# Nanobody variants against a flavodoxin-like domain-containing protein from Pseudomonadota

Target sequence: MKVLVAYATVTGNTEIIARAIASAIPGADLKKLPADLNPQDYDFIFAGFWCDKGTPDEVWQAFQKDAKARPIAYFGTMGGDPNSERGQAWVNKVAGLFPCENFKGLRVWQGKIDPKILAAMAKMPGAKPMTPERQARLDEAAKHPTAEDQAQAGAWALELLKNFRNDK

Starting nanobody, numbered sequentially along the chain: DVQLVESGGGLVQAGGSLRLSCAASGFTLSSYNMYWGRQAPGKGREWVSGIRSIDDKIAYASSVKGRFTISRDNAKNTLYLQMNNLKPEDTALYYCARLQPDGSQVYIYWGQGTQVTVSS

In silico complex, binder last:
């Protein structure tokens, strides 16, 4: 079985998850998009995206048009906690944007917010005051994607491949 | 509780037609990406057709395009697959499916299936 892990990223968060997935799968190709590759050369594709304002990025969208002809699963990162109520609602909404073709799954991990963006937000007019609770949430978010997130990504990918082999 | 119940399968001669139904309960069908899949004897399950919830875009597997038509009736909360010009290779257990959110991930929830058998 020939597996591709392809990803688009701006801040490196999705790359961290993509590398964890590829490392868990012996012989998987890891490609940062845009890349010179043919999706038809692969039996299964993991396609990594980063969402800006709830929409997967343009580089990823261009890639998936061809890649969805193959068995495909999607992975991504977001700045907030995807397991919170708000994060789960967001993941469910975004799932409706993904192509129906050959869909094998979607999973989202929390990623680190760019420190430059955090600094800029703190200086904006109307910025909310820092509370101990808000600081604690920002400190936790800054750890992501953690080593545990990365282990989960590898396990998730292996489970999807196991399920795909069993369906054959 | 979420349920997908397929019906309308049966035995048909090559060249014939069947209409499959998938009655959905426990959710609003139009709020989720919905799929038809099939599994032929001794083969893996394959995707056949789907409707995307956000914009109602429809897609078909190349093996059925032009012969099969997916549709839905939101008032009856029912998904359909009209199958025309059936071939022996269309013989399979046909499944209705929807996206299933679970925390930070989304996977596919499959129904029980309805058998379609196409004789030559």
């Amino acid at each position: 079985m020939k597996v591709l892990v392809a990803y688009a990223t701006v801040t490196g968060n999705t790359e961290i998850i993509a590398r964890a997935i590829a490392s868990a799968i012996p012989g998987a190709d890891l490609k940062k998009l845009p890349a010179d590759l043919n999706p038809q050369d692969y039996d299964f594709i993991f396609a990594g995206f980063w969402c800006d304002k709830g929409t997967p990025d343009e580089v990823w969208q261009a890639f998936q048009k061809d890649a969805k002809a193959r068995p495909i699963a999607y992975f991504g990162t977001m700045g907030g906690d995807p397991n919170s109520e708000r994060g789960q609602a967001w993941v469910n909404k975004v799932a409706g944007l993904f192509p129906c073709e050959n869909f094998k799954g979607l999973r989202v991990w929390q990623g680190k917010i760019d420190p430059k963006i955090l600094a800029a937000m703190a200086k904006m007019p109307g910025a909310k005051p820092m509370t101990p609770e808000r600081q604690a949430r920002l400190d936790e978010a800054a750890k992501h994607p953690t080593a545990e997130d990365q282990a989960q990504a590898g396990a998730w990918a292996l489970e999807l491949l196991k399920n795909f082999r069993n369906d054959k | 509780d979420v349920q997908l119940v397929e019906s309308g399968g049966g035995l048909v001669q090559a060249g014939g037609s069947l209409r499959l139904s998938c009655a959905a309960s426990g959710f609003t069908l139009s709020s989720y990406n919905m799929y038809w899949g099939r599994q032929a004897p001794g083969k893996g399950r394959e995707w056949v057709s789907g409707i995307r919830s956000i914009d109602d875009k429809i897609a078909y597997a190349s093996s059925v395009k032009g012969r099969f038509t997916i549709s839905r009736d939101n008032a009856k909360n029912t998904l359909y697959l009209q199958m025309n010009n059936l071939k022996p290779e269309d013989t399979a257990l046909y499944y209705c499916a929807r996206l299933q959110p679970d925390g930070s991930q989304v996977y596919i929830y499959w129904g029980q299936g309805t058998q379609v058998t196409v004789s030559s």

All structures and effects on binding described here are computed, not measured.

## Mutant 1

Q: Would V106L in the starting nanobody be a gain or a loss for binding?

A: A large predicted loss. In CDR3, V106 rests against target A95 and L106, and its backbone hydrogen-bonds to that of target L106. With leucine, the binder cannot be placed reliably. Valine's compact, β-branched shape suits an extended backbone, and a longer side chain may crowd this pairing.

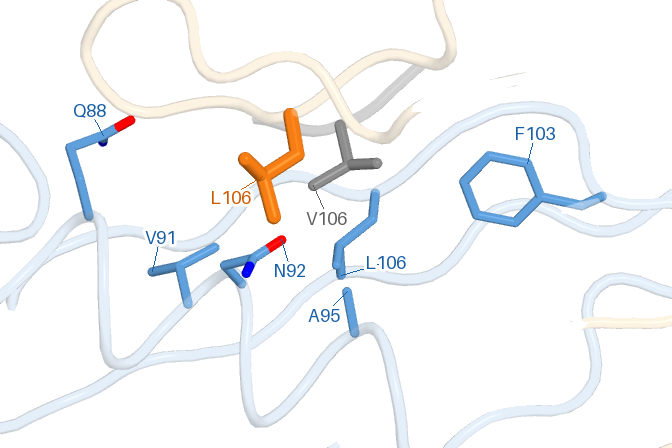
V106L near target A95, F103 and L106, with the old side chain gray, the new one orange and target residues blue. Only one of the repeated predictions is pictured each time, with dashes for its possible hydrogen bonds; the discussion ignores those that don't recur across predictions.

## Mutant 2

Q: Is R52N a neutral change as far as binding goes?

A: No, it is predicted to be very detrimental. R52 in CDR2 lies across target G96 and L97 and hydrogen-bonds to the latter's backbone. The mutant yields no trustworthy complex. Asparagine can also donate hydrogen bonds, but is probably too short to replace arginine here.

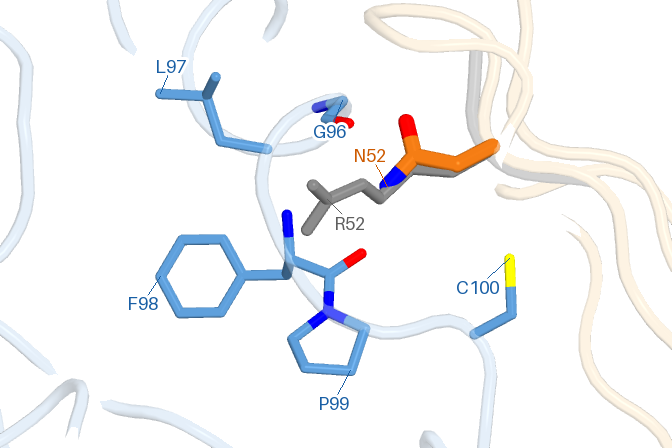
R52N laid onto the earlier design's pose, beside target G96 to C100.

## Mutant 3

Q: For G50V, in which direction does binding move, if any?

A: Downward: predicted binding deteriorates. G50 in CDR2 only grazes target C100, and with valine the binding arrangement becomes uncertain. Glycine has no side chain, so it may leave room that the target loop or neighboring binder residues need.

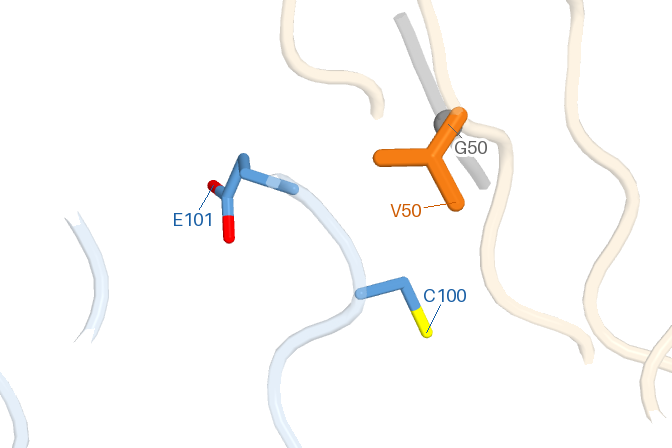
G50V with target C100 and E101.

## Mutant 4

Q: Does S53E favor binding or disfavor it?

A: It is predicted to disfavor it. S53 in CDR2 makes only marginal contact with target G96, and the mutant has no dependable placement. A longer, negatively charged side chain may be awkward beside this helix, but such a faint contact explains little.

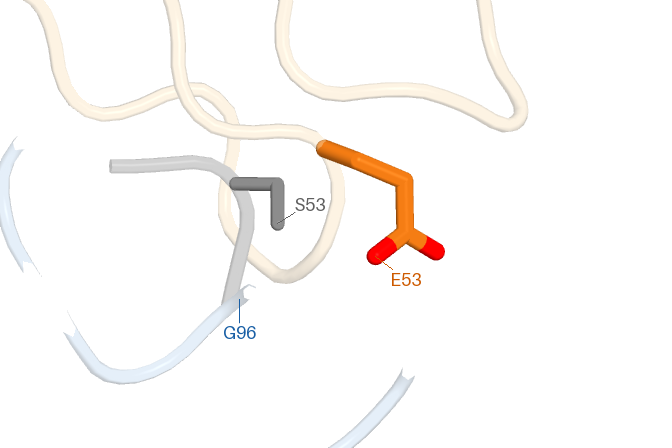
S53E beside target G96.

## Mutant 5

Q: Would I108P be a step backward for this binder?

A: No, the prediction is more like standing still. I108 in CDR3 leans on target F103. Proline keeps that contact and also meets target K104, so its nonpolar ring seems an adequate substitute without offering an advantage. The starting nanobody remains the best design so far.

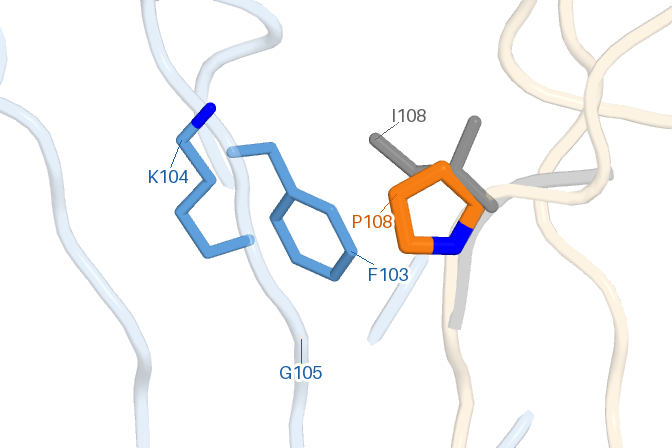
I108P with target F103, K104 and G105.

## Mutant 6

Q: Is binding to the target diminished in the G50M mutant?

A: Yes, modelled binding is diminished. Glycine's light touch on target C100 gives way to an uncertain complex. Methionine is flexible and unbranched, yet it loses ground as valine does, suggesting that bulk itself is the difficulty.

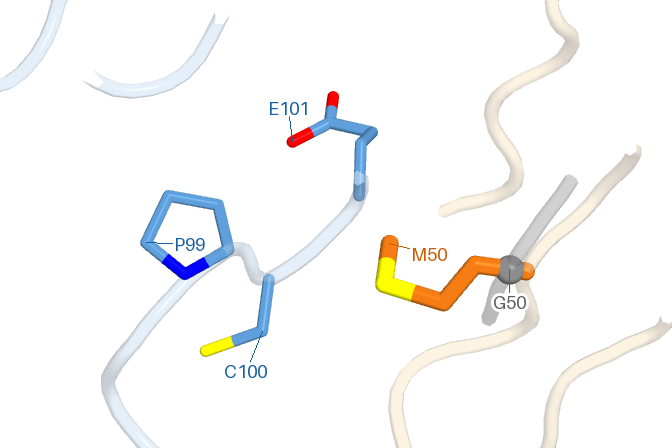
G50M near target P99, C100 and E101.

## Mutant 7

Q: Would S104R be a gain or a loss for binding?

A: A large computed loss. S104 in CDR3 nestles against target P82, while its backbone hydrogen-bonds to target N83 and the backbone of target V108. No convincing complex emerges with arginine. These bonds hold the chains close together, probably leaving little space for so long a side chain.

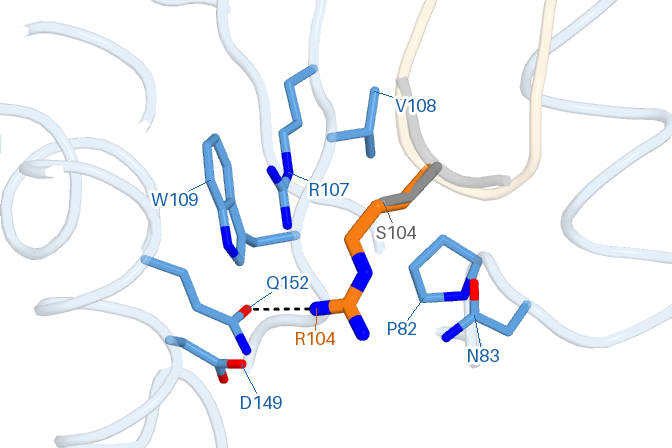
S104R among target residues including P82, N83, R107 and V108.

## Mutant 8

Q: Is R52F neutral as far as binding goes?

A: No, it is expected to be strongly detrimental. Phenylalanine offers bulk for covering target G96 and L97, but cannot donate arginine's hydrogen bond to the target backbone, and the binder's position becomes doubtful. Together with R52N, this suggests a need for both reach and hydrogen bonding.

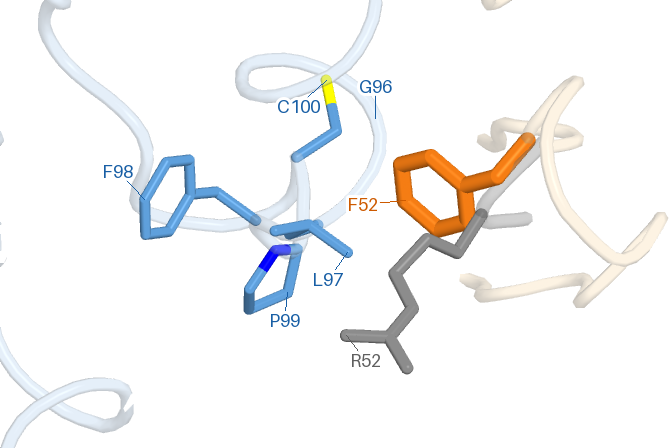
R52F beside target G96 to C100.

## Mutant 9

Q: For Q105R, which way does binding shift, if at all?

A: Upward: predicted binding improves. Q105 in CDR3 lies against target R107 and hydrogen-bonds to target W156. Arginine trades that bond for a salt bridge with target E159, which plausibly outweighs the repulsion from staying beside R107. Elsewhere, binder N33 gains contact with target G96, and binder S104 gains a hydrogen bond to target R107. Q105R is carried forward in the best design so far.

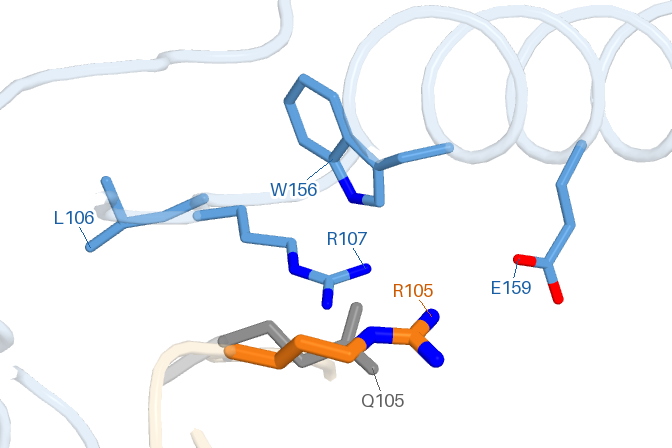
Q105R with target L106, R107, W156 and E159.

## Mutant 10

Q: Added to the Q105R design, does P101T favor binding or disfavor it?

A: It strongly disfavors predicted binding. P101 in CDR3 sits against target N92. Threonine keeps that contact and adds a hydrogen bond to the same residue, so the contacts do not explain the drop. The change is set aside.

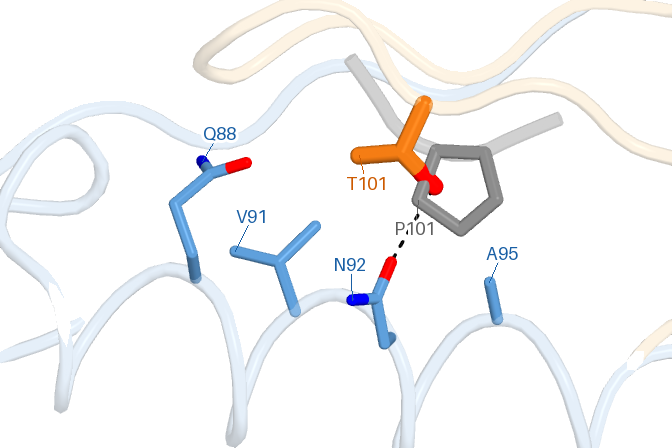
P101T near target Q88, V91, N92 and A95.

## Mutant 11

Q: Would V106A be a step backward?

A: Yes, computed binding worsens greatly. Alanine lacks the branches that valine presents to target A95 and L106, and the mutant finds no well-defined position. Since leucine also fares badly, this site appears to need a closely matched hydrophobic shape.

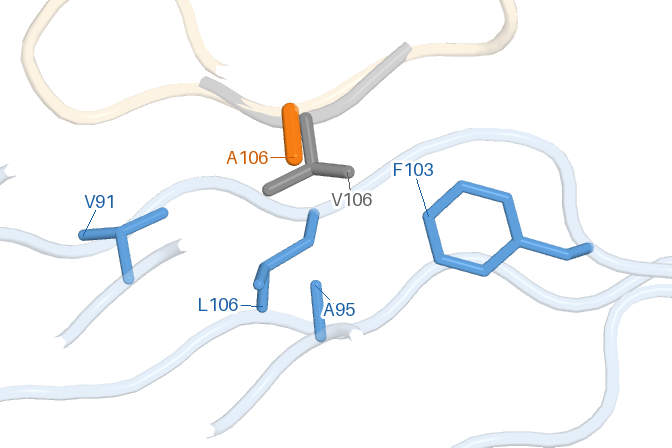
V106A with target V91, A95, F103 and L106.

## Mutant 12

Q: Is binding diminished in the I54S mutant?

A: Yes, it is predicted to be diminished. I54 in CDR2 covers target G96 and L97. Serine still touches L97 and forms hydrogen bonds with the backbone of G96. Polar groups must shed water to form such bonds, so these may not repay the loss of hydrophobic surface.

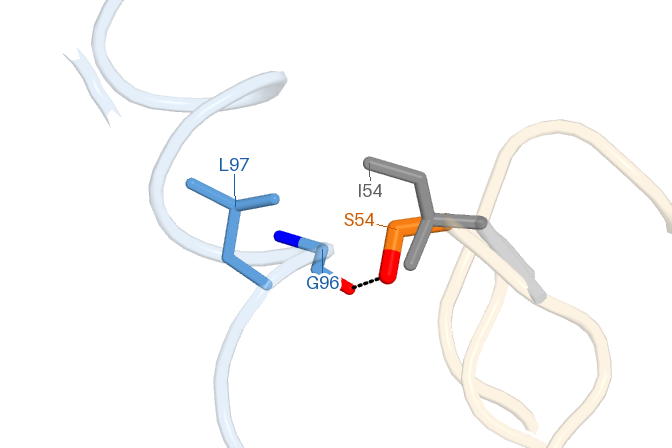
I54S beside target G96 and L97.

## Mutant 13

Q: Would G50L and S53Y together be a gain or a loss?

A: A large modelled loss. Binder L50, like glycine, only skims target C100. Position 53 swaps a faint contact with target G96 for faint ones with target N92 and K93. Framework G44 also loses its backbone hydrogen bond to target D167. The result fits the earlier trouble with bulk at position 50, but neither change can be singled out.

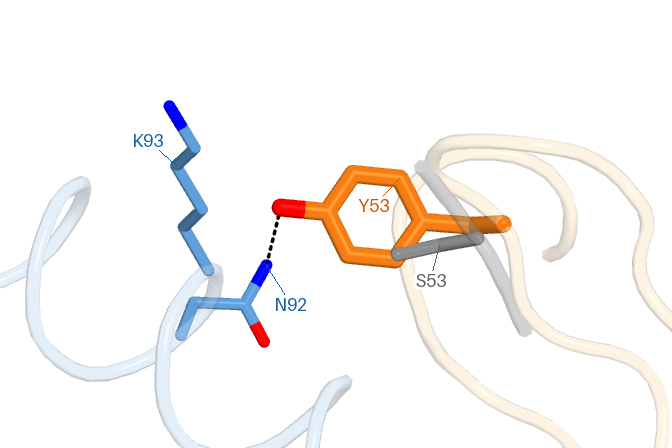
S53Y near target N92 and K93, with the old binder laid onto the new pose.

## Mutant 14

Q: Is I108L a neutral change for binding?

A: No, it is predicted to be beneficial. Leucine rests on target F103 just as isoleucine does. Meanwhile, binder W47 loses its hydrogen bond to the backbone of target C100, and binder I54 loses contact with target G96. Leucine may fit the aromatic ring better, though the contacts alone do not account for the gain. The best design so far now carries Q105R and I108L.

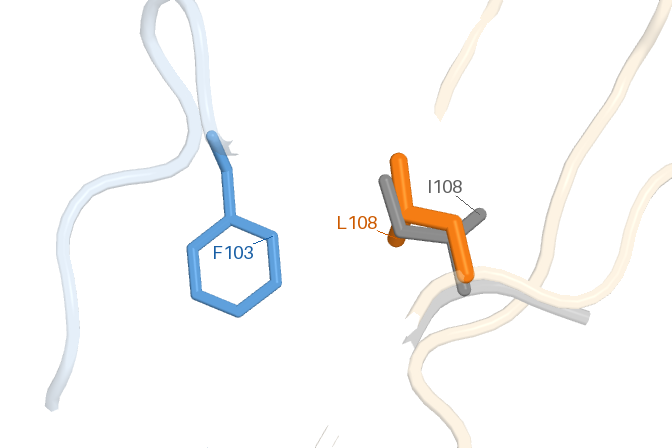
I108L beside target F103.

## Mutant 15

Q: For K57Y with P101T, in which direction does binding move, if any?

A: Upward: computed binding improves. K57 in CDR2 has no consistent target partner, whereas tyrosine hydrogen-bonds to target E101. Binder T101 keeps proline's contact with target N92, hydrogen-bonds to it and also reaches target V91. Binder N33 loses its hydrogen bond to the backbone of target F98, and framework G44 and R45 lose their backbone bonds to target D167.

P101T alone does badly in mutant 10, which makes it tempting to credit tyrosine. However, K57Y is never tried alone, and I108L is now present too, so the gain belongs to the pair. Both changes are kept.

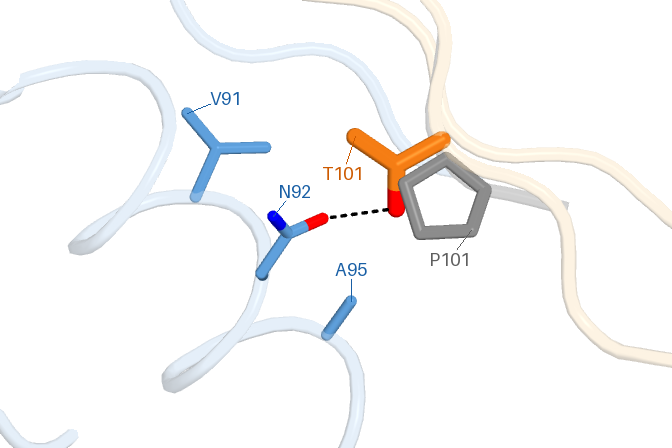
P101T with target V91, N92 and A95.

## The best design overall

The final nanobody carries K57Y, P101T, Q105R and I108L. Its interface is modelled with confidence, and its predicted binding is far better than that of the start.

Final sequence: DVQLVESGGGLVQAGGSLRLSCAASGFTLSSYNMYWGRQAPGKGREWVSGIRSIDDYIAYASSVKGRFTISRDNAKNTLYLQMNNLKPEDTALYYCARLQTDGSRVYLYWGQGTQVTVSS

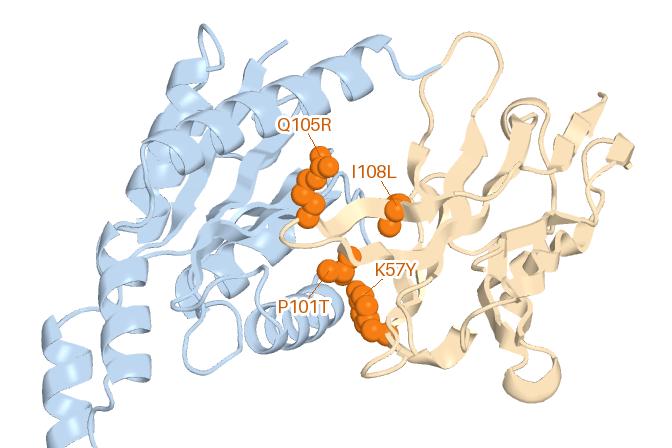
The final complex, with the target pale blue, the binder pale orange and the side chains that differ from the start as orange spheres.

## What this target wants from a binder

The predictions favor a CDR3 whose backbone pairs with the target strand at L106 and V108. Within that CDR3, they prefer a small serine at 104, valine at 106, an arginine at 105 that reaches target E159, and leucine at 108 against target F103. Binder L99 adds hydrophobic contact with target A95 and F103, while binder Y35 and W47 meet the target loop around C100, although no alternatives are tried at these positions.

In CDR2, the predictions favor a long hydrogen-bond donor, arginine, at 52 and a hydrophobic isoleucine at 54, both against target L97. The hydroxyl-bearing binder residues Y57 and T101 are favored as a pair, bonding to target E101 and N92 respectively.

They argue against bulk at binder position 50, asparagine or phenylalanine at 52, glutamate at 53, serine at 54, arginine at 104, and either a larger or a smaller side chain at 106. An extra hydrogen bond does not by itself ensure better predicted binding.